The starting design is a 76-residue minibinder of four helices that sits across two surfaces of its target, a MarR family transcriptional regulator from Roseobacteraceae.

Target sequence: MIPIREALQVTGLTEQQWRLLRVLEEFGPQDATKLAERASLLMPSQTRIVQNLSEKGYVTRRTNPEDRRRQVVSITAAGHQVLVKNAPKAREISDEVAAALGEEKVKMLVSILDDIIHM

Starting binder: SRRREFRRLARLAKRAVRAWQRGADDSDARRFRRAFLDFLERTGELRRYGALLVSQEPLQAGVIGAFIFVAIVLSQ

Predicted complex (target, then binder):
């Protein structure tokens, strides 16, 4: 959590803005309601964040031709580059999670997953 | 069926955890995350867990997601 906040300070992005861009990168273009759900945002927050990111050139909005009240939000190349440029160091974060969990909890996790697979 | 769906998710989750253990690329982790987010959406749990999973790097999200998935299965 701290490494992500430090990286975001350099970009000028809030955690919610980062999260919304990650959803768009992962799932592709999607309507505003689905985007809010996947990003765990209330609709007023989603609307404000999309507007701010659009002004920065990181997303675009397109009216749904079948329903003009619904908008499809897409990430731009510039938005994608912001994610790539400022991604936290994944290995350092993974090492911190490993230290917190310990090898035994991970072994237990895999064992339970195997049980589910072979039920 | 629910049982078949759990087995499929468990296989994806195991691949994601193994990838994290080996420091492999994130393709297995991304695959599990996508499938698990879709599952959470269908079961009404997306608002509860979605932010956590999408805000993390894919390998970390895979491990965290696997723990959440197991907790959900064991609560059934």
């Amino acid at each position: 959590m701290i490494p992500i906040r430090e990286a975001l300070q350099v970009t000028g992005l809030t955690e919610q803005q980062w999260r919304l861009l990650r959803v768009l990168e992962e799932f592709g273009p999607q309507d505003a309601t689905k985007l809010a759900e996947r990003a765990s945002l209330l609709m007023p927050s989603q609307t404000r964040i999309v507007q701010n990111l659009s002004e920065k050139g990181y997303v675009t909005r397109r009216t749904n031709p079948e329903d003009r009240r619904r908008q499809v939000v897409s990430i731009t190349a510039a938005g994608h580059q912001v994610l790539v440029k400022n991604a936290p160091k994944a290995r350092e974060i993974s090492d911190e999670v490993a230290a917190a969990l310990g090898e035994e909890k991970v072994k237990m996790l895999v064992s339970i997953l195997d049980d589910i697979i072979h039920m | 069926s629910r049982r078949r769906e759990f087995r499929r998710l468990a296989r994806l989750a195991k691949r994601a955890v193994r990838a994290w253990q080996r420091g492999a690329d994130d393709s297995d982790a991304r695959r599990f995350r996508r499938a698990f987010l879709d599952f959470l959406e269908r079961t009404g749990e997306l608002r509860r867990y979605g932010a956590l999973l999408v805000s993390q790097e894919p390998l970390q999200a895979g491990v965290i997601g696997a723990f959440i998935f197991v907790a959900i299965v064991l609560s059934q």

Binder helices 1 and 4 lie along the target's C-terminal helix, covering its hydrophobic V106, L109, L113, I116 and I117. Helices 2 and 3 and the following loop meet a more charged surface, where target R19, R22, E26 and R38 surround V23 and F27. All structures and binding changes here come from computation, not from lab measurement. Each variant is made from and compared with the parent, the best design at that point.

R11K leaves predicted binding unchanged. Lysine rests against target I117 from helix 1 just as arginine does, with the same charge and a similar aliphatic stem. The parent keeps R11.

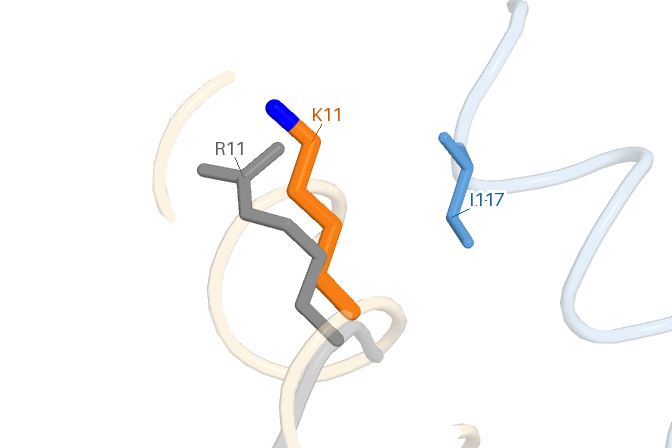
R11K beside target I117, with the old side chain in gray, the new one in orange and target residues in blue. In every panel, a dashed line is a polar contact in that particular model; the text follows the consensus of the predictions, so the two can differ.

R18E is computed to be neutral and is not kept. The helix 1 arginine touches target V110, whereas glutamate finds no stable partner, and binder K14 picks up target L113. The arginine contact appears dispensable.

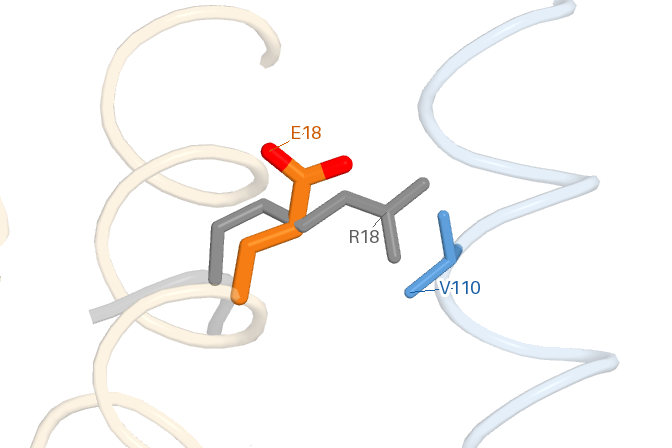
R18E, shown with target V110.

Q21F+G50T is about as likely to bind as the parent, by the model. The phenylalanine keeps glutamine's contact with target V106 and adds E103. In helix 3, where glycine only grazes target R38, threonine hydrogen bonds to that residue's backbone and meets R19 and A39. Binder E41 loses its salt bridge to target K34, so gains and losses may cancel. Neither mutation is retained.

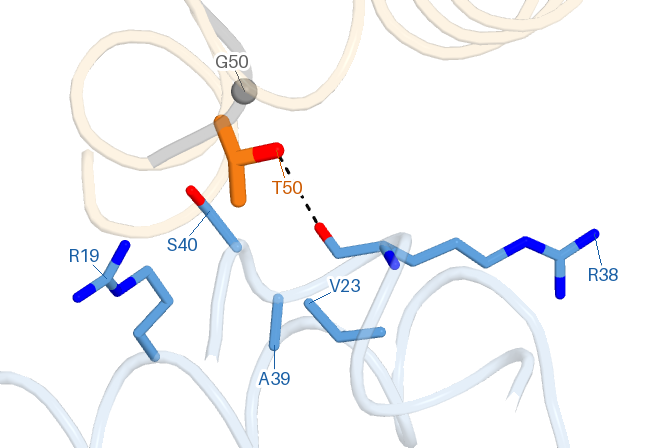
G50T among target R19, R38, A39 and S40.

Q60S makes no appreciable difference to predicted binding, and the parent stands. Both glutamine and serine only skim target I93 and V97 from helix 4, so there is probably little to lose in exchanging them.

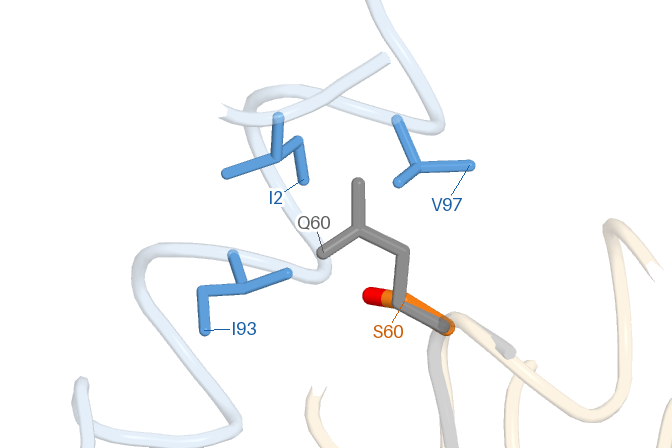
Q60S near target I2, I93 and V97.

With G50Q, the computed effect is neutral. Glutamine makes fuller contact with target R38 than glycine does, while binder R30 gains a salt bridge to target E25 and binder E41 loses its own to target K34. Position 50 seems to have room for a side chain without needing one, and glycine stays.

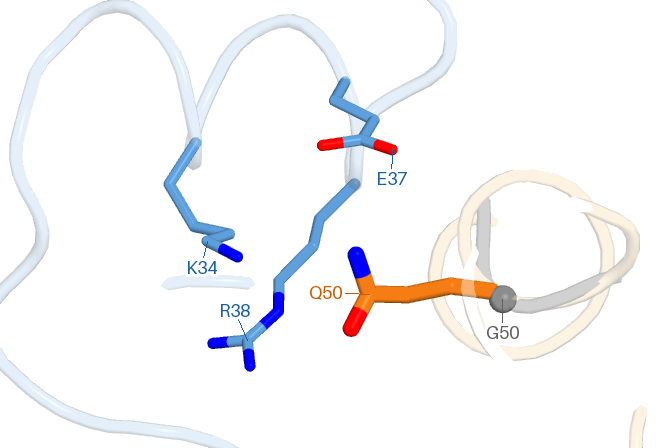
G50Q with target K34, E37 and R38, the old binder superposed on the new pose.

R48E+V54F+Q60V is predicted to boost binding and becomes the parent. In helix 3, valine 54 reaches only target V23, but phenylalanine also spans R19, R22, E26 and F27. A ring plausibly suits this patch, where the carbon stems of charged residues extend a hydrophobic center. Valine 60 settles against target I93 and V97, which glutamine hardly reaches, and position 48 has no consistent contact either way. Binder R30 and R34 also gain salt bridges to target E25 and E26, respectively. The added hydrophobic packing is a likely cause, though the three mutations are not tested separately.

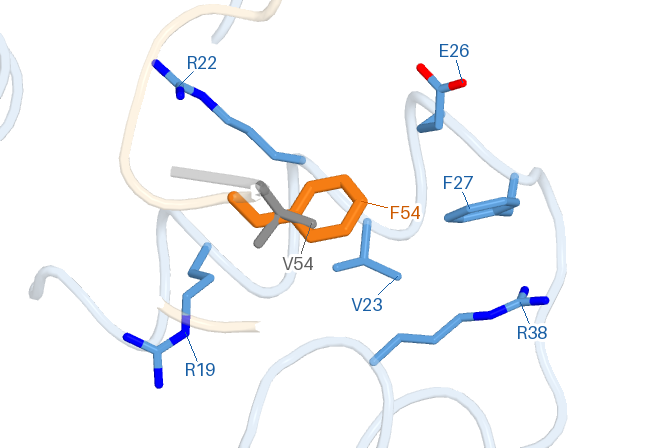
V54F with target R19, R22, V23, E26 and F27.

R34W is computed to be unfavorable. Tryptophan in helix 2 still lies against target E26 and F27, but a hydrogen bond replaces the salt bridge to E26, and binder E57 loses its pairing with target R22. Positive charge seems more useful here than aromatic bulk.

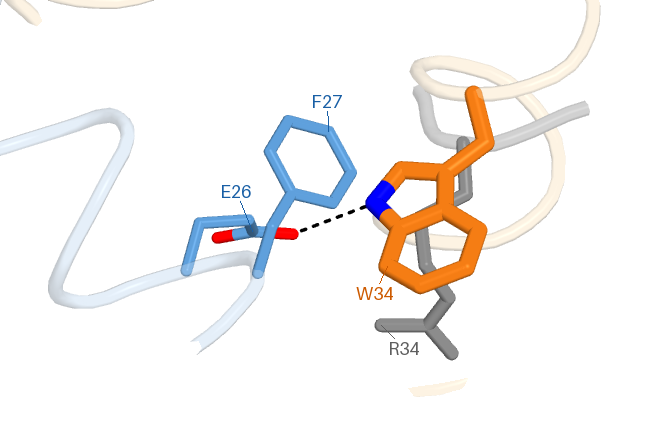
R34W beside target E26 and F27.

By the model, R47L+F54R+V63W is far less likely to bind. Arginine 54 gives up the ring's contacts with target R19, R22 and E26, and although it bonds to the backbone of target R38, it brings two positive charges together. Position 47 loses a backbone hydrogen bond to target S40. Tryptophan 63 reaches target S94, A98, L101, V106 and L109, much more than valine does, without rescuing the variant. Repulsion at 54 is one plausible contributor.

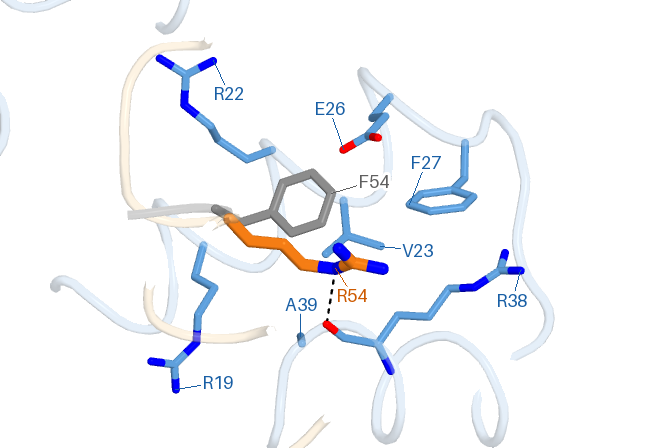
F54R with target R19, R22, V23, F27 and R38.

R18P+R30S has no clear effect on predicted binding and is set aside. Proline drops the contact with target V110, and serine in helix 2 drops the salt bridges to target E25 and E26. Those interactions look nonessential, although new contacts, such as binder V17 with target V110, may compensate.

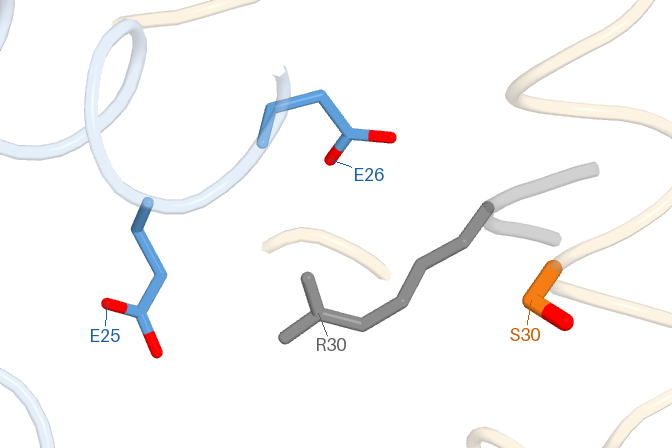
R30S opposite target E25 and E26.

F54N is predicted to diminish binding. Asparagine retains target V23 and forms backbone-mediated hydrogen bonds with R22 and R38, but the ring's broad coverage is gone, as are the binder's backbone bonds from R47 and G50 to target S40. As a single mutation, it shows that phenylalanine matters to the prediction, probably through packing that a small polar group cannot supply.

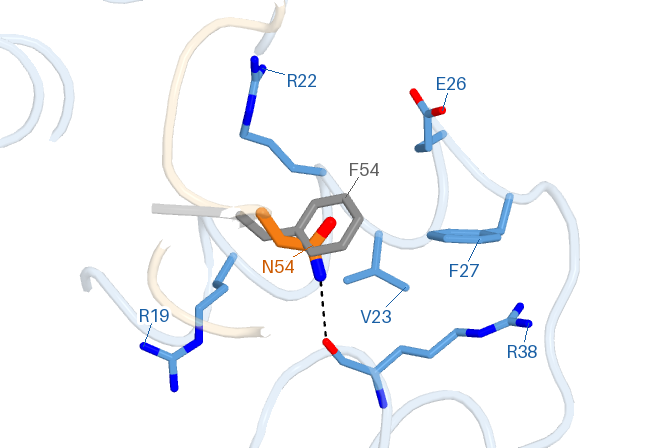
F54N with target R22, V23, F27 and R38.

A10W is computed to be strongly unfavorable. Alanine in helix 1 fits closely against target I116 and I117. With tryptophan the model cannot place the binder reliably, so there are no new contacts to interpret, but the likeliest explanation is lack of room.

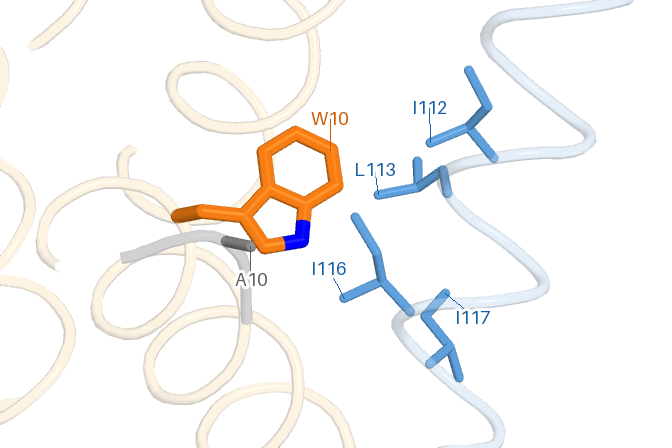
A10W with target I112, L113, I116 and I117.

E41F makes the design less likely to bind, by the model. The helix 2 glutamate pairs with target K34 while sitting near the like-charged E37. Phenylalanine rests on target E37 and loses the salt bridge, suggesting that the attraction is worth more than relief from the repulsion.

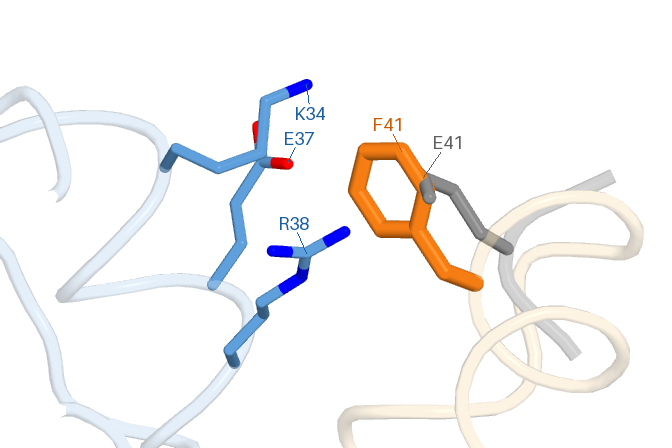
E41F near target K34, E37 and R38.

F6L is computed to be favorable and is carried forward in the new parent. Both side chains lie against target M119 from helix 1. Leucine may fit the end of the target chain more comfortably, but the contacts do not explain the gain.

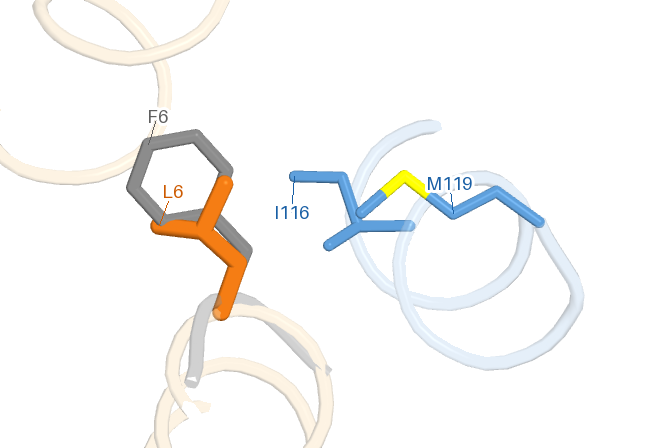
F6L beside target I116 and M119.

F54D+Q56F is predicted to diminish binding sharply. Aspartate keeps only target R22 from the patch that the ring covers. In the loop, position 56 trades its backbone hydrogen bond to target R22 for contact with V97, and binder E57 moves to target R91 and S94. Uncovering target V23 and F27 is a likely cost, though the loop also rearranges.

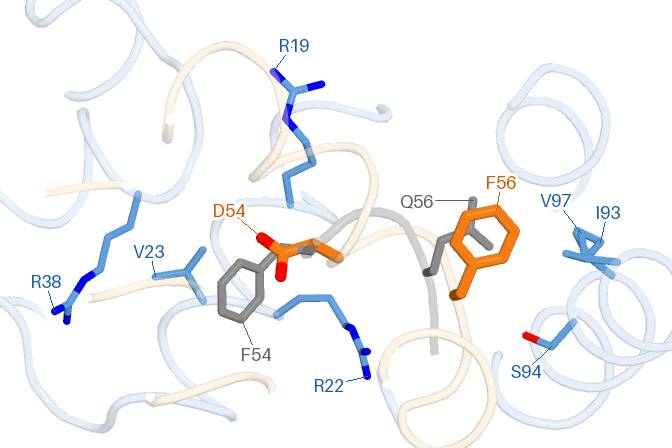
F54D+Q56F with target R19, R22, V23, I93 and V97.

L6F+E57G is computed to be unfavorable. Position 6 still touches target M119, while glycine in the loop removes a salt bridge to target R22 and contacts with P88 and I93. Because L6F undoes a favorable mutation, the cost of losing the glutamate is uncertain.

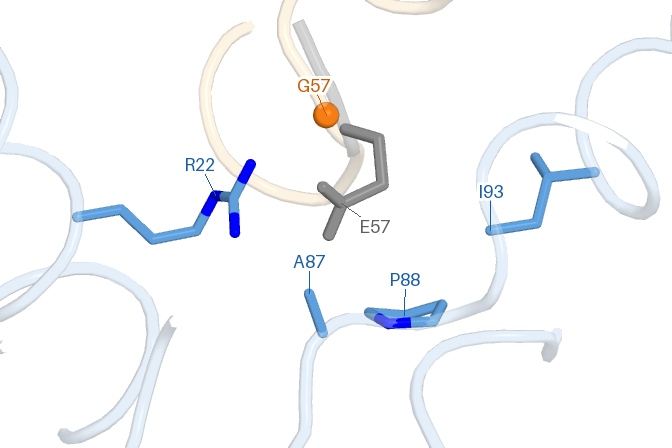
E57G with target R22, P88 and I93.

F54Y+A66K+F67L is much less likely to bind, by the model. Tyrosine keeps most of the ring's contacts and hydrogen bonds to target E26, but loses R22. In helix 4, lysine replaces alanine against the hydrophobic target L109. Leucine 67 only brushes that residue, where phenylalanine covers target L101, K105 and L109. The misplaced charge and thinner packing could both contribute, so tyrosine cannot be judged alone.

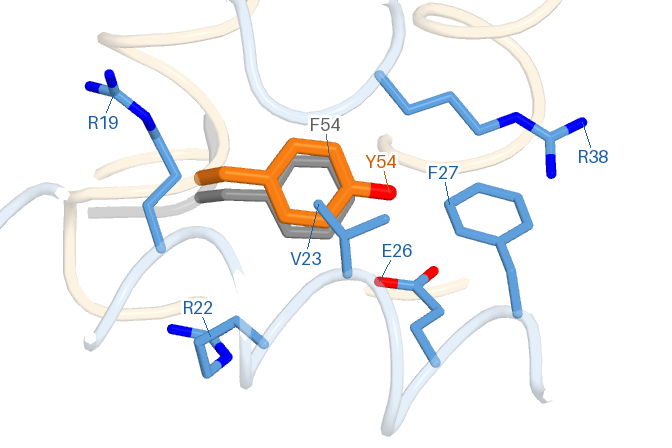
F54Y with target R19, R22, V23, E26 and F27.

For K14I+R30Y+R47S, predicted binding is greatly diminished. Isoleucine in helix 1 adds target L113 but cannot form lysine's salt bridge to D114. Tyrosine touches target E26 without arginine's bridges to E25 and E26. Serine keeps the backbone bond to target S40 but loses the bond to L41. Since R30S is tolerated in another variant, the lost D114 pairing or the removal of three positive charges together may matter more.

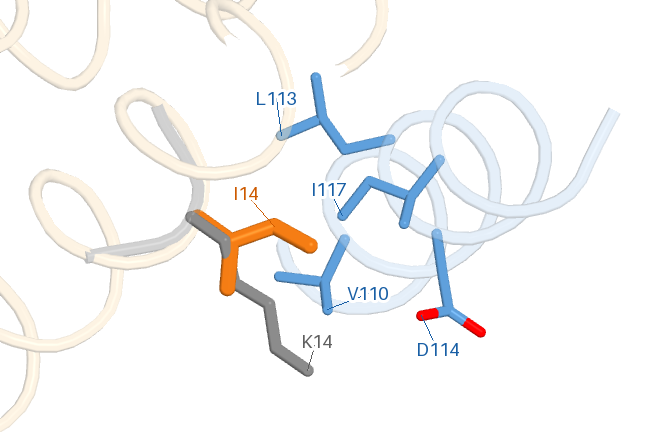
K14I with target V110, L113, D114 and I117.

K14W+R47W+F54W is computed to be highly unfavorable. Tryptophan 14 meets target L113 and I117 but abandons D114, and tryptophan 47 replaces hydrogen bonds with packing along target S40, L41 and L42. Tryptophan 54 covers the same patch as phenylalanine and bonds to the backbone of target R38. Binder A10 and L37 lose target I117 and F27, respectively, hinting that the combined bulk disturbs the fit.

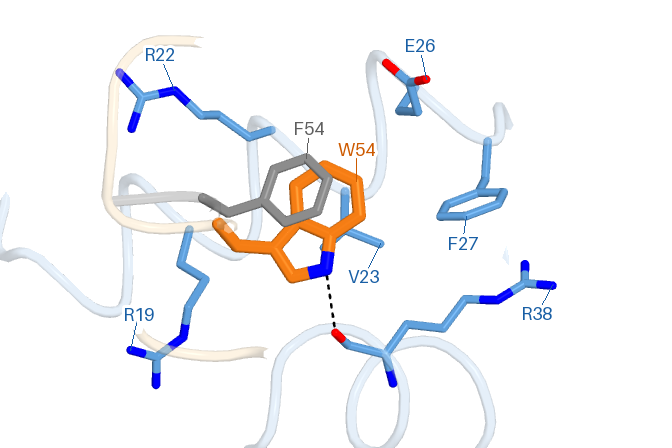
F54W with target R19, R22, V23, F27 and R38.

R47P+Q56F is predicted to boost binding, and both mutations are kept. Phenylalanine 56 preserves the backbone hydrogen bond to target R22 and adds hydrophobic contact with I4 and I93. Proline gives up the bonds to target S40 and L41, and binder E41 switches its salt bridge from target K34 to R38. The new ring contacts may explain the gain, though proline could also contribute. Q56F sits differently alongside F54D, so its placement may depend on F54.

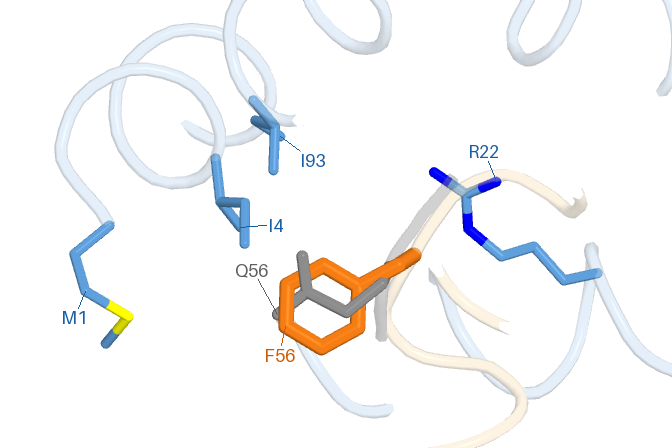
Q56F with target M1, I4, R22 and I93.

This last variant is the best overall, carrying F6L+R47P+R48E+V54F+Q56F+Q60V. By the model it is far more likely to bind than the starting design, and its interface is predicted with confidence.

Final binder: SRRRELRRLARLAKRAVRAWQRGADDSDARRFRRAFLDFLERTGELPEYGALLFSFEPLVAGVIGAFIFVAIVLSQ

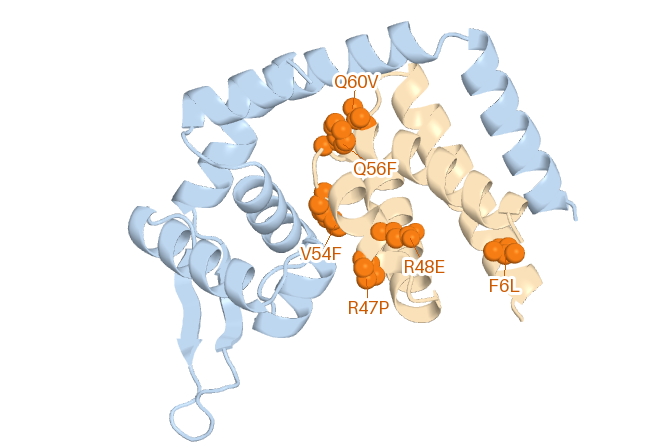
The final complex, with the target in pale blue, the binder in pale orange and side chains that differ from the start as orange spheres.

The predictions favor a binder that covers the target's C-terminal helix with closely fitted nonpolar side chains: leucine at 6, a small residue at 10, and the retained V17, W20, A66, F67 and V70. On the other surface they favor phenylalanine at 54, over target V23 and F27. The best design also has phenylalanine at 56 and valine at 60, each introduced with other mutations. Around these patches, complementary charges appear useful: binder R34 for target E26, binder E41 for target K34 or R38, and probably binder K14 for target D114.

The predictions argue against great bulk at binder position 10, a small polar or charged residue at 54, and aromatic replacements for the salt bridges at 34 and 41. Charge at 66 and a smaller side chain at 67 are suspect, though tested only in combination. Positions 11, 18, 21 and 50 tolerate the substitutions tried, and extra contacts alone do not ensure better predicted binding.